Substitutions in a minibinder against a bacterial SCP2 domain protein

The target was an SCP2 domain-containing protein from Pseudomonadota, and the sequence used may represent a single domain of it.

Target sequence: MNSSEVMTRLPDLVNQDTALVRRGRWLSNVFLVEAGTTQFLVHVDKGRLLNVEHGPFVMPSWSFAIRASESVWQRFWQPLPAPGDNDIFALRKTGEMSVEGNLQPFMANLIYIKQVLAMPRALMER

Starting binder, 89 residues: MTKNEIAKEFMKKIDKMSDKEKEEYFNRREKLDDIQDKLDEKEEKGKFTKVLAKLKKEVNKALDKIEKKGDMPKSDKEIKELAKKVANN

This is the structural model for those sequences.
Amino acid sequence: MNSSEVMTRLPDLVNQDTALVRRGRWLSNVFLVEAGTTQFLVHVDKGRLLNVEHGPFVMPSWSFAIRASESVWQRFWQPLPAPGDNDIFALRKTGEMSVEGNLQPFMANLIYIKQVLAMPRALMER
Amino acid sequence: MTKNEIAKEFMKKIDKMSDKEKEEYFNRREKLDDIQDKLDEKEEKGKFTKVLAKLKKEVNKALDKIEKKGDMPKSDKEIKELAKKVANN
Repeated sequence: MNSSEVMTRLPDLVNQDTALVRRGRWLSNVFLVEAGTTQFLVHVDKGRLLNVEHGPFVMPSWSFAIRASESVWQRFWQPLPAPGDNDIFALRKTGEMSVEGNLQPFMANLIYIKQVLAMPRALMER
Repeated sequence: MTKNEIAKEFMKKIDKMSDKEKEEYFNRREKLDDIQDKLDEKEEKGKFTKVLAKLKKEVNKALDKIEKKGDMPKSDKEIKELAKKVANN
């Protein structure tokens, strides 16, 4: 599945997981996910994903952005990613992924965000 | 320091960790989140004692230090004892 297909499915994947929604209960925010030239705005309200908007955008606004190429996201979304491909900080270290903007909500909700971004792995069955 | 500057220093702390240290840090943080979630669930179901209320305060204080300062104020042993106390009450 390409990033657009994944991100279309993301709200249902997250919102069906009541434990995950509870973990994110302190986050109400809009953040950007970028996969190569494609951008998505993820709208979070108390851990629920209200909507994922697909770019292109006119004068968008977000709190923080997580950026990588399409191929990097495809490695990250493997059902069992290789070591280093499963970890935002490892991918940041190699320069393959960036986290930019208002880092406070990202770092404060880090476990939630890591788990949300990993949810598409369930769609990538062998 | 601004909230963003604190978060940048927190990110730098994690960047300096070895792979083993990062795994331990994230594992401990996730276990504390699990304990907090269980405490909140018990409170919602009306099964909340004075003991559980004290444990909730302790867990929330630890998570607040983690989230605001990038600390890890609890050892693996302490987290296991907290989980046992919550499960047994």

The site was largely helical. It had a hydrophobic surface formed by target Phe89, Leu103, Met107, Leu110 and Ile111, with Asp87, Arg92 and Lys93 on one flank and Arg22, Arg23 and Arg25 on another. The binder met it mainly through its first two helices. All structures and binding outcomes described here were computed, and none was measured in a laboratory. Each mutant was built on and compared with the current lead, meaning the best design so far, initially the starting binder.

1. The first mutant had threonine in place of Ile14 and tyrosine in place of Gln36. In helix 1, Ile14 had rested against target Phe89; in helix 2, Gln36 had hydrogen-bonded to target Arg25. The mutant was predicted to bind more weakly and was dropped. Both new side chains touched the same partners, but the hydrogen bond to Arg25 was gone. That loss, or a polar threonine beside an aromatic ring, may have been responsible.

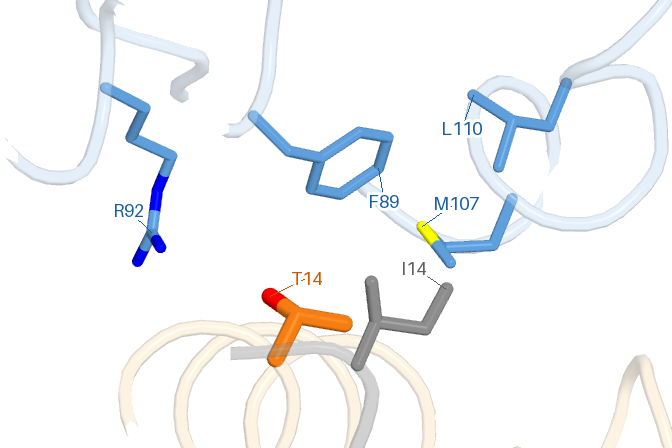
Threonine (orange) in place of binder Ile14 (gray), with target Phe89, Arg92, Met107 and Leu110 (blue). Throughout, dashed lines are the polar contacts of just the one model drawn; a bond that most other predictions lack is treated as absent in the text.

2. This mutant carried glutamine in place of Ala7 and arginine in place of Lys22. Ala7, in helix 1, had nestled against target Leu103, Gln104 and Met107, while Lys22, in helix 2, had formed a salt bridge with target Asp87 near the like-charged Lys93. The predicted effect was positive, making this the current lead. Gln7 kept alanine's neighbors, and the arginine retained the bridge while also reaching target Phe89 and Ala90. Its broad guanidinium group may have supplied useful extra packing.

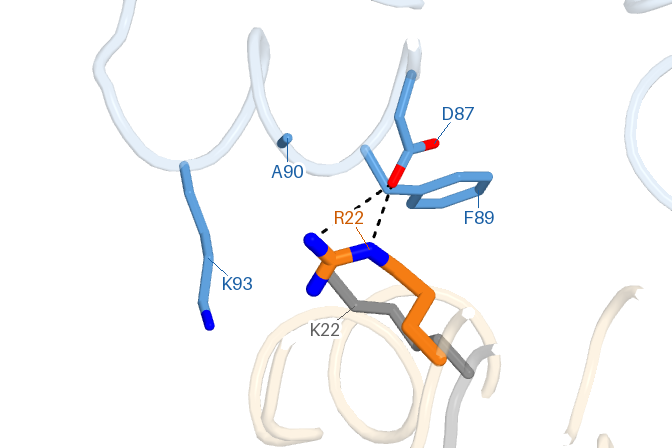
Arginine in place of binder Lys22, with target Asp87, Phe89, Ala90 and Lys93.

3. Alanine went in place of both Asp15 and Phe26. Asp15 had made a salt bridge with target Arg92 and a backbone hydrogen bond to Lys93, and Phe26 had lain against target Phe89, Leu110 and Lys114. Predicted binding was much weaker, and neither substitution was kept. The mutant could not be placed reliably on the target. Removing a charge pair and a large hydrophobic side chain together probably left too little to anchor it.

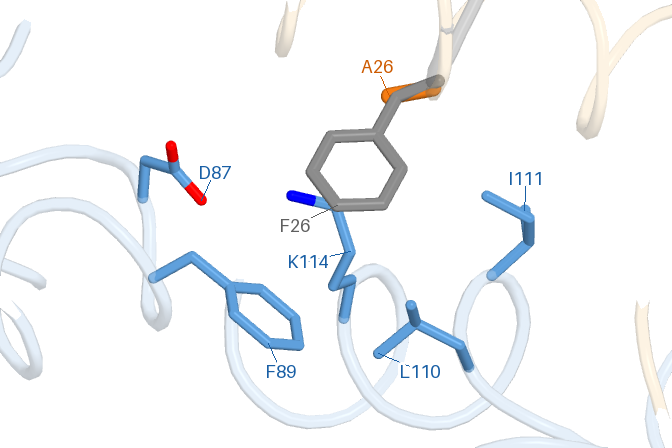
Alanine in place of binder Phe26, overlaid on the earlier lead's pose, with target Phe89, Leu110, Ile111 and Lys114.

4. Histidine was tried in place of Glu30, a helix 2 residue that had paired with target Arg23, touched Ile111 and hydrogen-bonded to Gln115. The predicted effect was negative, so glutamate stayed. His30 still touched Ile111, but it offered Arg23 only a hydrogen bond and lost Gln115. A mostly neutral ring was probably a poorer partner for the arginine.

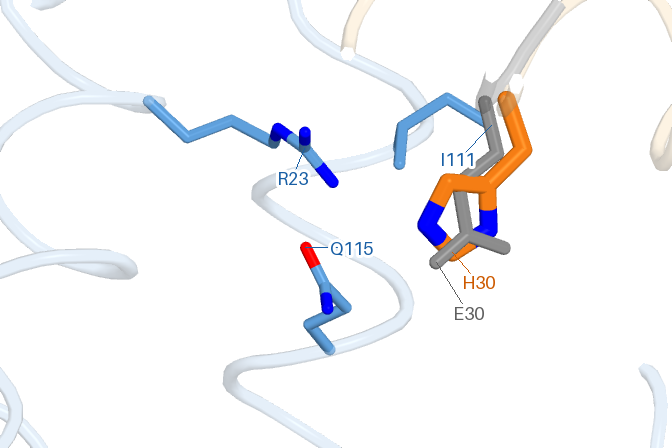
Histidine in place of binder Glu30, with target Arg23, Ile111 and Gln115.

5. Farther along helix 2, phenylalanine went in place of Glu44, which had formed a salt bridge with target Arg22. This mutant was predicted to bind more weakly and was set aside. Phe44 found no lasting partner, and binder Asp37 also lost its contact with that arginine. The substitution apparently gave up a charge pair for nothing in return.

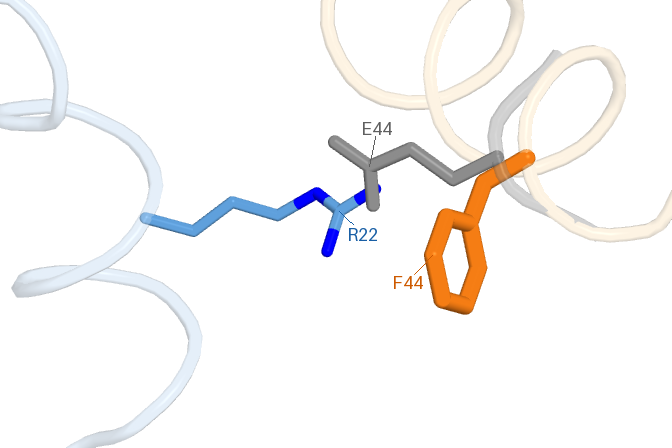
Phenylalanine in place of binder Glu44, with target Arg22.

6. Leucine in place of Met11 was combined with valine in place of Glu30. Met11 had reached from helix 1 to target Phe89, Arg92, Val99, Leu103 and Met107, while Glu30 had engaged target Arg23, Ile111 and Gln115. The predicted effect was strongly negative, and the current lead stood. Leu11 no longer reached Val99 or Leu103, and Val30 retained only Ile111. Branched leucine may have fitted less well than long, flexible methionine, although the lost polar contacts at position 30 could also have mattered.

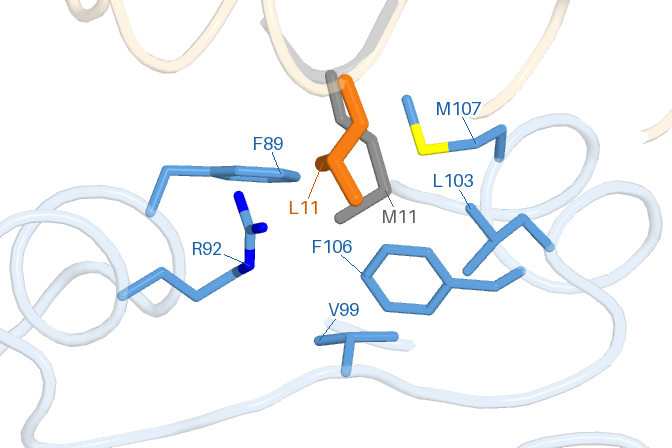
Leucine in place of binder Met11, with target Phe89, Arg92, Val99, Leu103, Phe106 and Met107.

7. Next came leucine in place of Phe10 and glutamate in place of Asp33. Phe10 had leaned on target Met107, while Asp33, in helix 2, had only grazed target Arg23 and Ile111. The mutant was predicted to bind more tightly and became the current lead. Leu10 kept Met107, and Glu33 lay against Ile111 and formed a salt bridge with Arg23, which lost its bridge to binder Asp37. Glutamate's extra methylene probably supplied the reach, though the two substitutions were not tested apart.

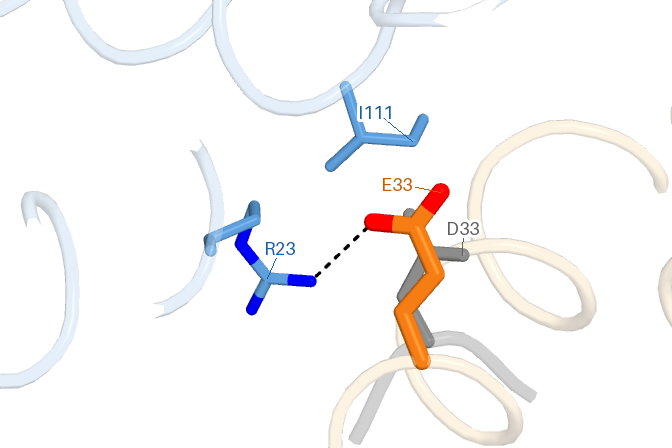
Glutamate in place of binder Asp33, with target Arg23 and Ile111.

8. Alanine went in place of Glu30, which by now touched target Ile111 and hydrogen-bonded to Gln115 but no longer bridged to Arg23. Predicted binding was essentially unchanged, and glutamate was retained. Ala30 kept the Ile111 contact without the hydrogen bond. With binder Glu33 now serving Arg23, a charge at position 30 had perhaps become dispensable.

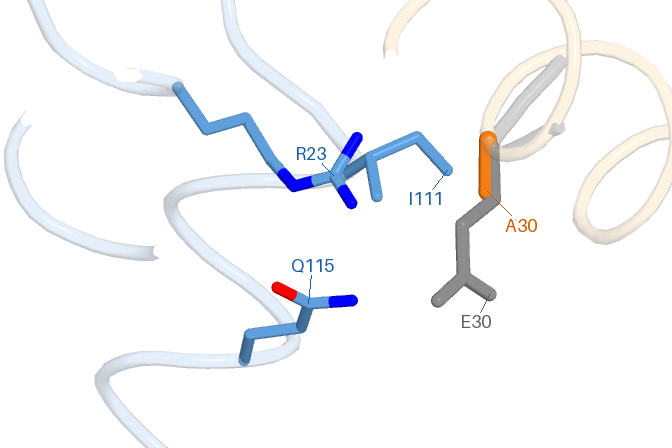
Alanine in place of binder Glu30, with target Arg23, Ile111 and Gln115.

9. This mutant had tyrosine in place of Leu10, a neighbor of target Met107, and leucine in place of Glu41, which had brushed target Arg22 from helix 2. The predicted effect was neutral, leaving the current lead as it was. Tyr10 still met Met107, and Leu41 settled against the arginine. Position 10 seemed able to make its contact with either an aromatic or an aliphatic side chain.

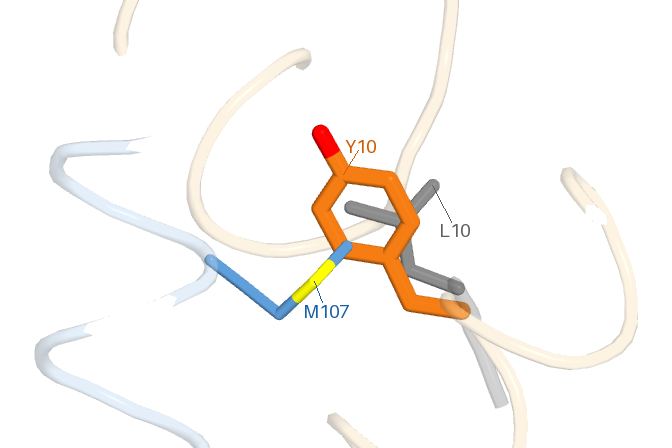
Tyrosine in place of binder Leu10, with target Met107.

10. Methionine in place of Asp15 came with arginine in place of Glu41. Asp15 had paired with target Arg92, whereas Glu41 had scarcely reached target Arg22. The mutant was predicted to bind far more weakly and was discarded. No dependable bound arrangement emerged, so its contacts could not be read. Losing two acids and adding a base probably suited this arginine-rich site poorly.

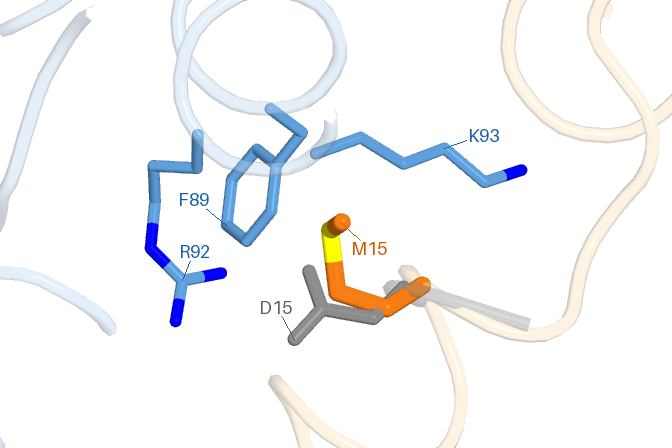
Methionine in place of binder Asp15, overlaid on the earlier lead's pose, with target Phe89, Arg92 and Lys93.

11. Histidine went in place of Lys3 and leucine in place of Arg29. Lys3 had skimmed target Gln104, while Arg29 had touched target Ile111 and hydrogen-bonded to the backbone of Met107 and Ala108. Predicted binding hardly moved, and neither substitution was carried forward. His3 had no stable contact, Leu29 kept only Ile111, and binder Leu10 lost Met107. The hydrogen bonds may have contributed little overall, or leucine's hydrophobicity may have offset their loss.

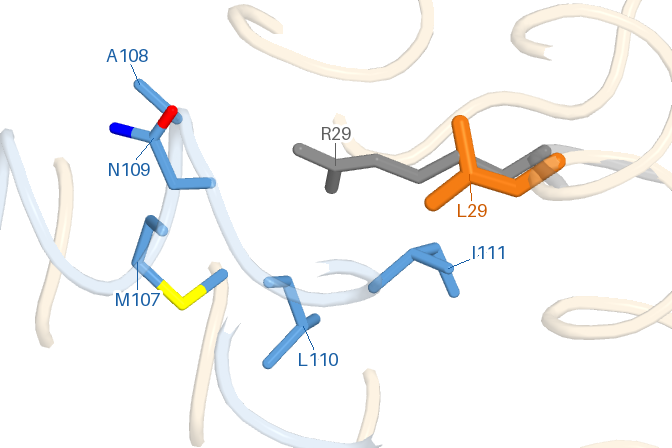
Leucine in place of binder Arg29, with target Met107, Ala108 and Ile111.

12. Proline in place of Ile14 was paired with methionine in place of Glu33. Ile14 had contacted target Phe89, and Glu33 had bridged to target Arg23 while touching Ile111. The predicted effect was large and negative, so both were rejected. Pro14 still met Phe89, and Met33 touched both former partners, but the salt bridge passed to binder Asp37. Proline may have strained helix 1, and methionine could not replace glutamate's charge; either could explain the result.

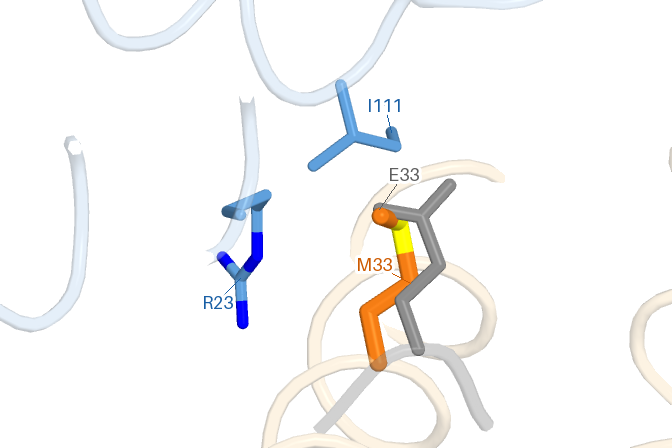
Methionine in place of binder Glu33, with target Arg23 and Ile111.

13. Alanine in place of Gln7 restored the starting residue. The glutamine had sat against target Leu103, Gln104 and Met107, with a hydrogen bond to Gln104. This mutant was predicted to bind more tightly and took over as the current lead. Ala7 kept the same neighbors without the hydrogen bond, suggesting that a small, helix-favoring residue fitted this close approach better. It also pointed to the arginine as the likely source of the gain in mutant 2.

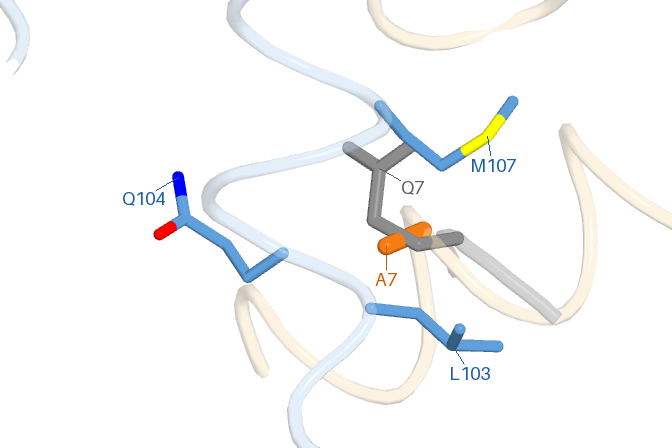
Alanine in place of binder Gln7, with target Leu103, Gln104 and Met107.

14. In helix 2, methionine went in place of Asp19 and isoleucine in place of Gln36. The old residues had made only glancing contact with target Lys93 and Arg25, respectively. No clear change in binding was predicted, and the current lead remained. Met19 reached target Pro83, while Ile36 had no consistent partner. Both positions appeared peripheral in this design.

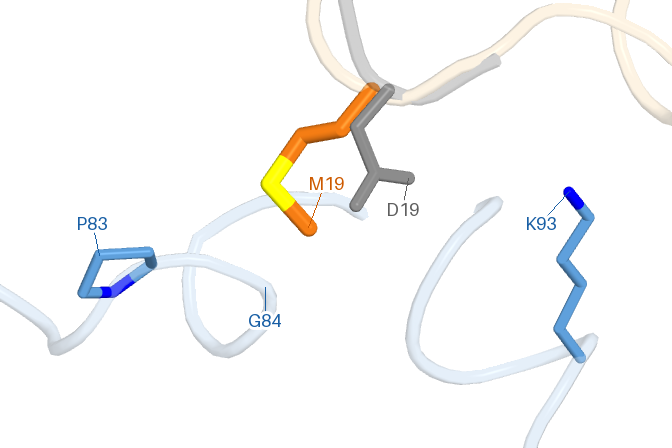
Methionine in place of binder Asp19, with target Pro83, Gly84 and Lys93.

15. Aspartate was put in place of both Glu33 and Glu41. Glu33 had paired with target Arg23 and touched Ile111, and Glu41 by now rested on target Arg22. The mutant was predicted to bind much more weakly and was not kept. Both aspartates fell almost out of contact with these partners. Because the charges were unchanged, shorter reach was a likely cause, perhaps compounded by aspartate's lower helix propensity.

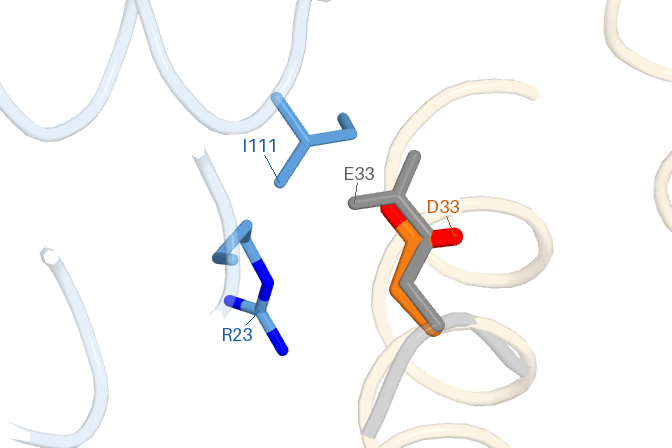
Aspartate in place of binder Glu33, with target Arg23 and Ile111.

16. This mutant carried proline in place of Lys3, which had touched target Gln104, and isoleucine in place of Glu41, which had lain against target Arg22. It was predicted to bind about as well as the current lead, which was retained. Both contacts survived. Proline is often tolerated in a helix's first turn, and position 41 seemed not to need a negative charge.

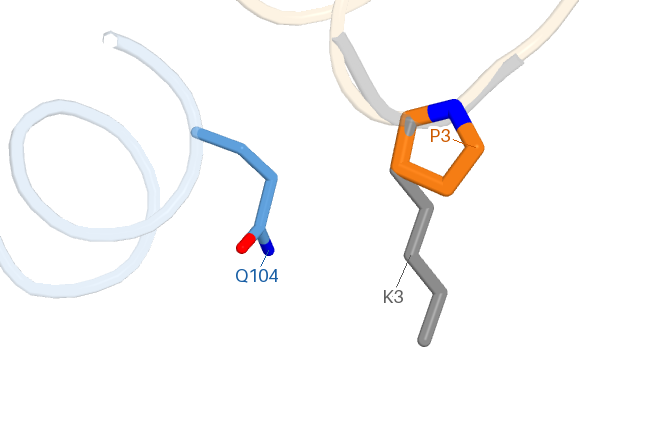
Proline in place of binder Lys3, with target Gln104.

17. Leucine went in place of Ile14 and glutamine in place of binder Arg22. Ile14 had touched target Phe89, and the arginine had bridged to target Asp87 while lying against Phe89 and Ala90, near Lys93. The predicted effect was negligible, so neither was adopted. Leu14 preserved its contact, but Gln22 hardly reached the target. A new salt bridge from binder Asp19 to Lys93, along with relief of like-charge repulsion, may have compensated.

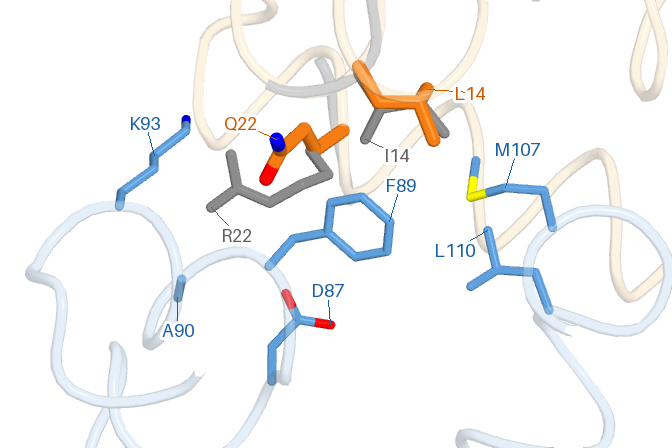
Glutamine in place of binder Arg22 and leucine in place of binder Ile14, with target Asp87, Phe89, Ala90 and Lys93.

18. Glutamate was tried in place of Lys3, which had rested against target Gln104. Predicted binding stayed about level, and lysine remained. Glu3 made the same contact, suggesting that charge mattered little beside this neutral partner.

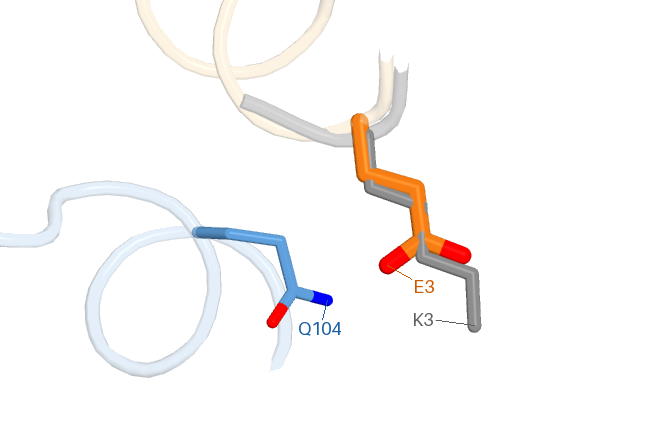
Glutamate in place of binder Lys3, with target Gln104.

The best design overall was mutant 13, which was predicted to bind far more tightly than the starting binder. It carried leucine in place of Phe10, arginine in place of Lys22 and glutamate in place of Asp33.

Final sequence: MTKNEIAKELMKKIDKMSDKEREEYFNRREKLEDIQDKLDEKEEKGKFTKVLAKLKKEVNKALDKIEKKGDMPKSDKEIKELAKKVANN

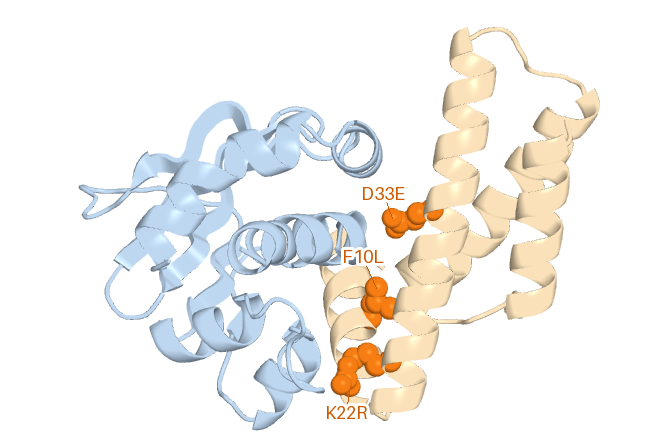
The final complex, with the target pale blue, the binder pale orange and the side chains that differ from the start as orange spheres.

Against this target, the predictions favored close hydrophobic packing flanked by acidic side chains. On the binder, the packing came from a small alanine at position 7, a flexible methionine at 11, an aliphatic residue at 14 and phenylalanine at 26, which together covered the surface around target Phe89, Leu103, Met107 and Ile111. Binder Asp15 paired with target Arg92, Glu33 and Asp34 with target Arg23, Asp37 and Asp40 with target Arg25, and Glu44 with target Arg22. Position 33 appeared to need both glutamate's charge and its length. The evidence for binder positions 11, 14, 15, 26 and 33 came from paired substitutions, and that for 34, 37 and 40 from modelled contacts alone.

The predictions also leaned toward arginine over lysine at binder position 22, and allowed latitude at 3, 10, 19, 29 and, once Glu33 was present, 30. Position 41 accepted glutamate, leucine or isoleucine. They argued against glutamine at 7, and against mutants that put threonine or proline at 14, cut back the hydrophobic reach of 11 or 26, or removed or shortened the acids forming salt bridges with the target's arginines.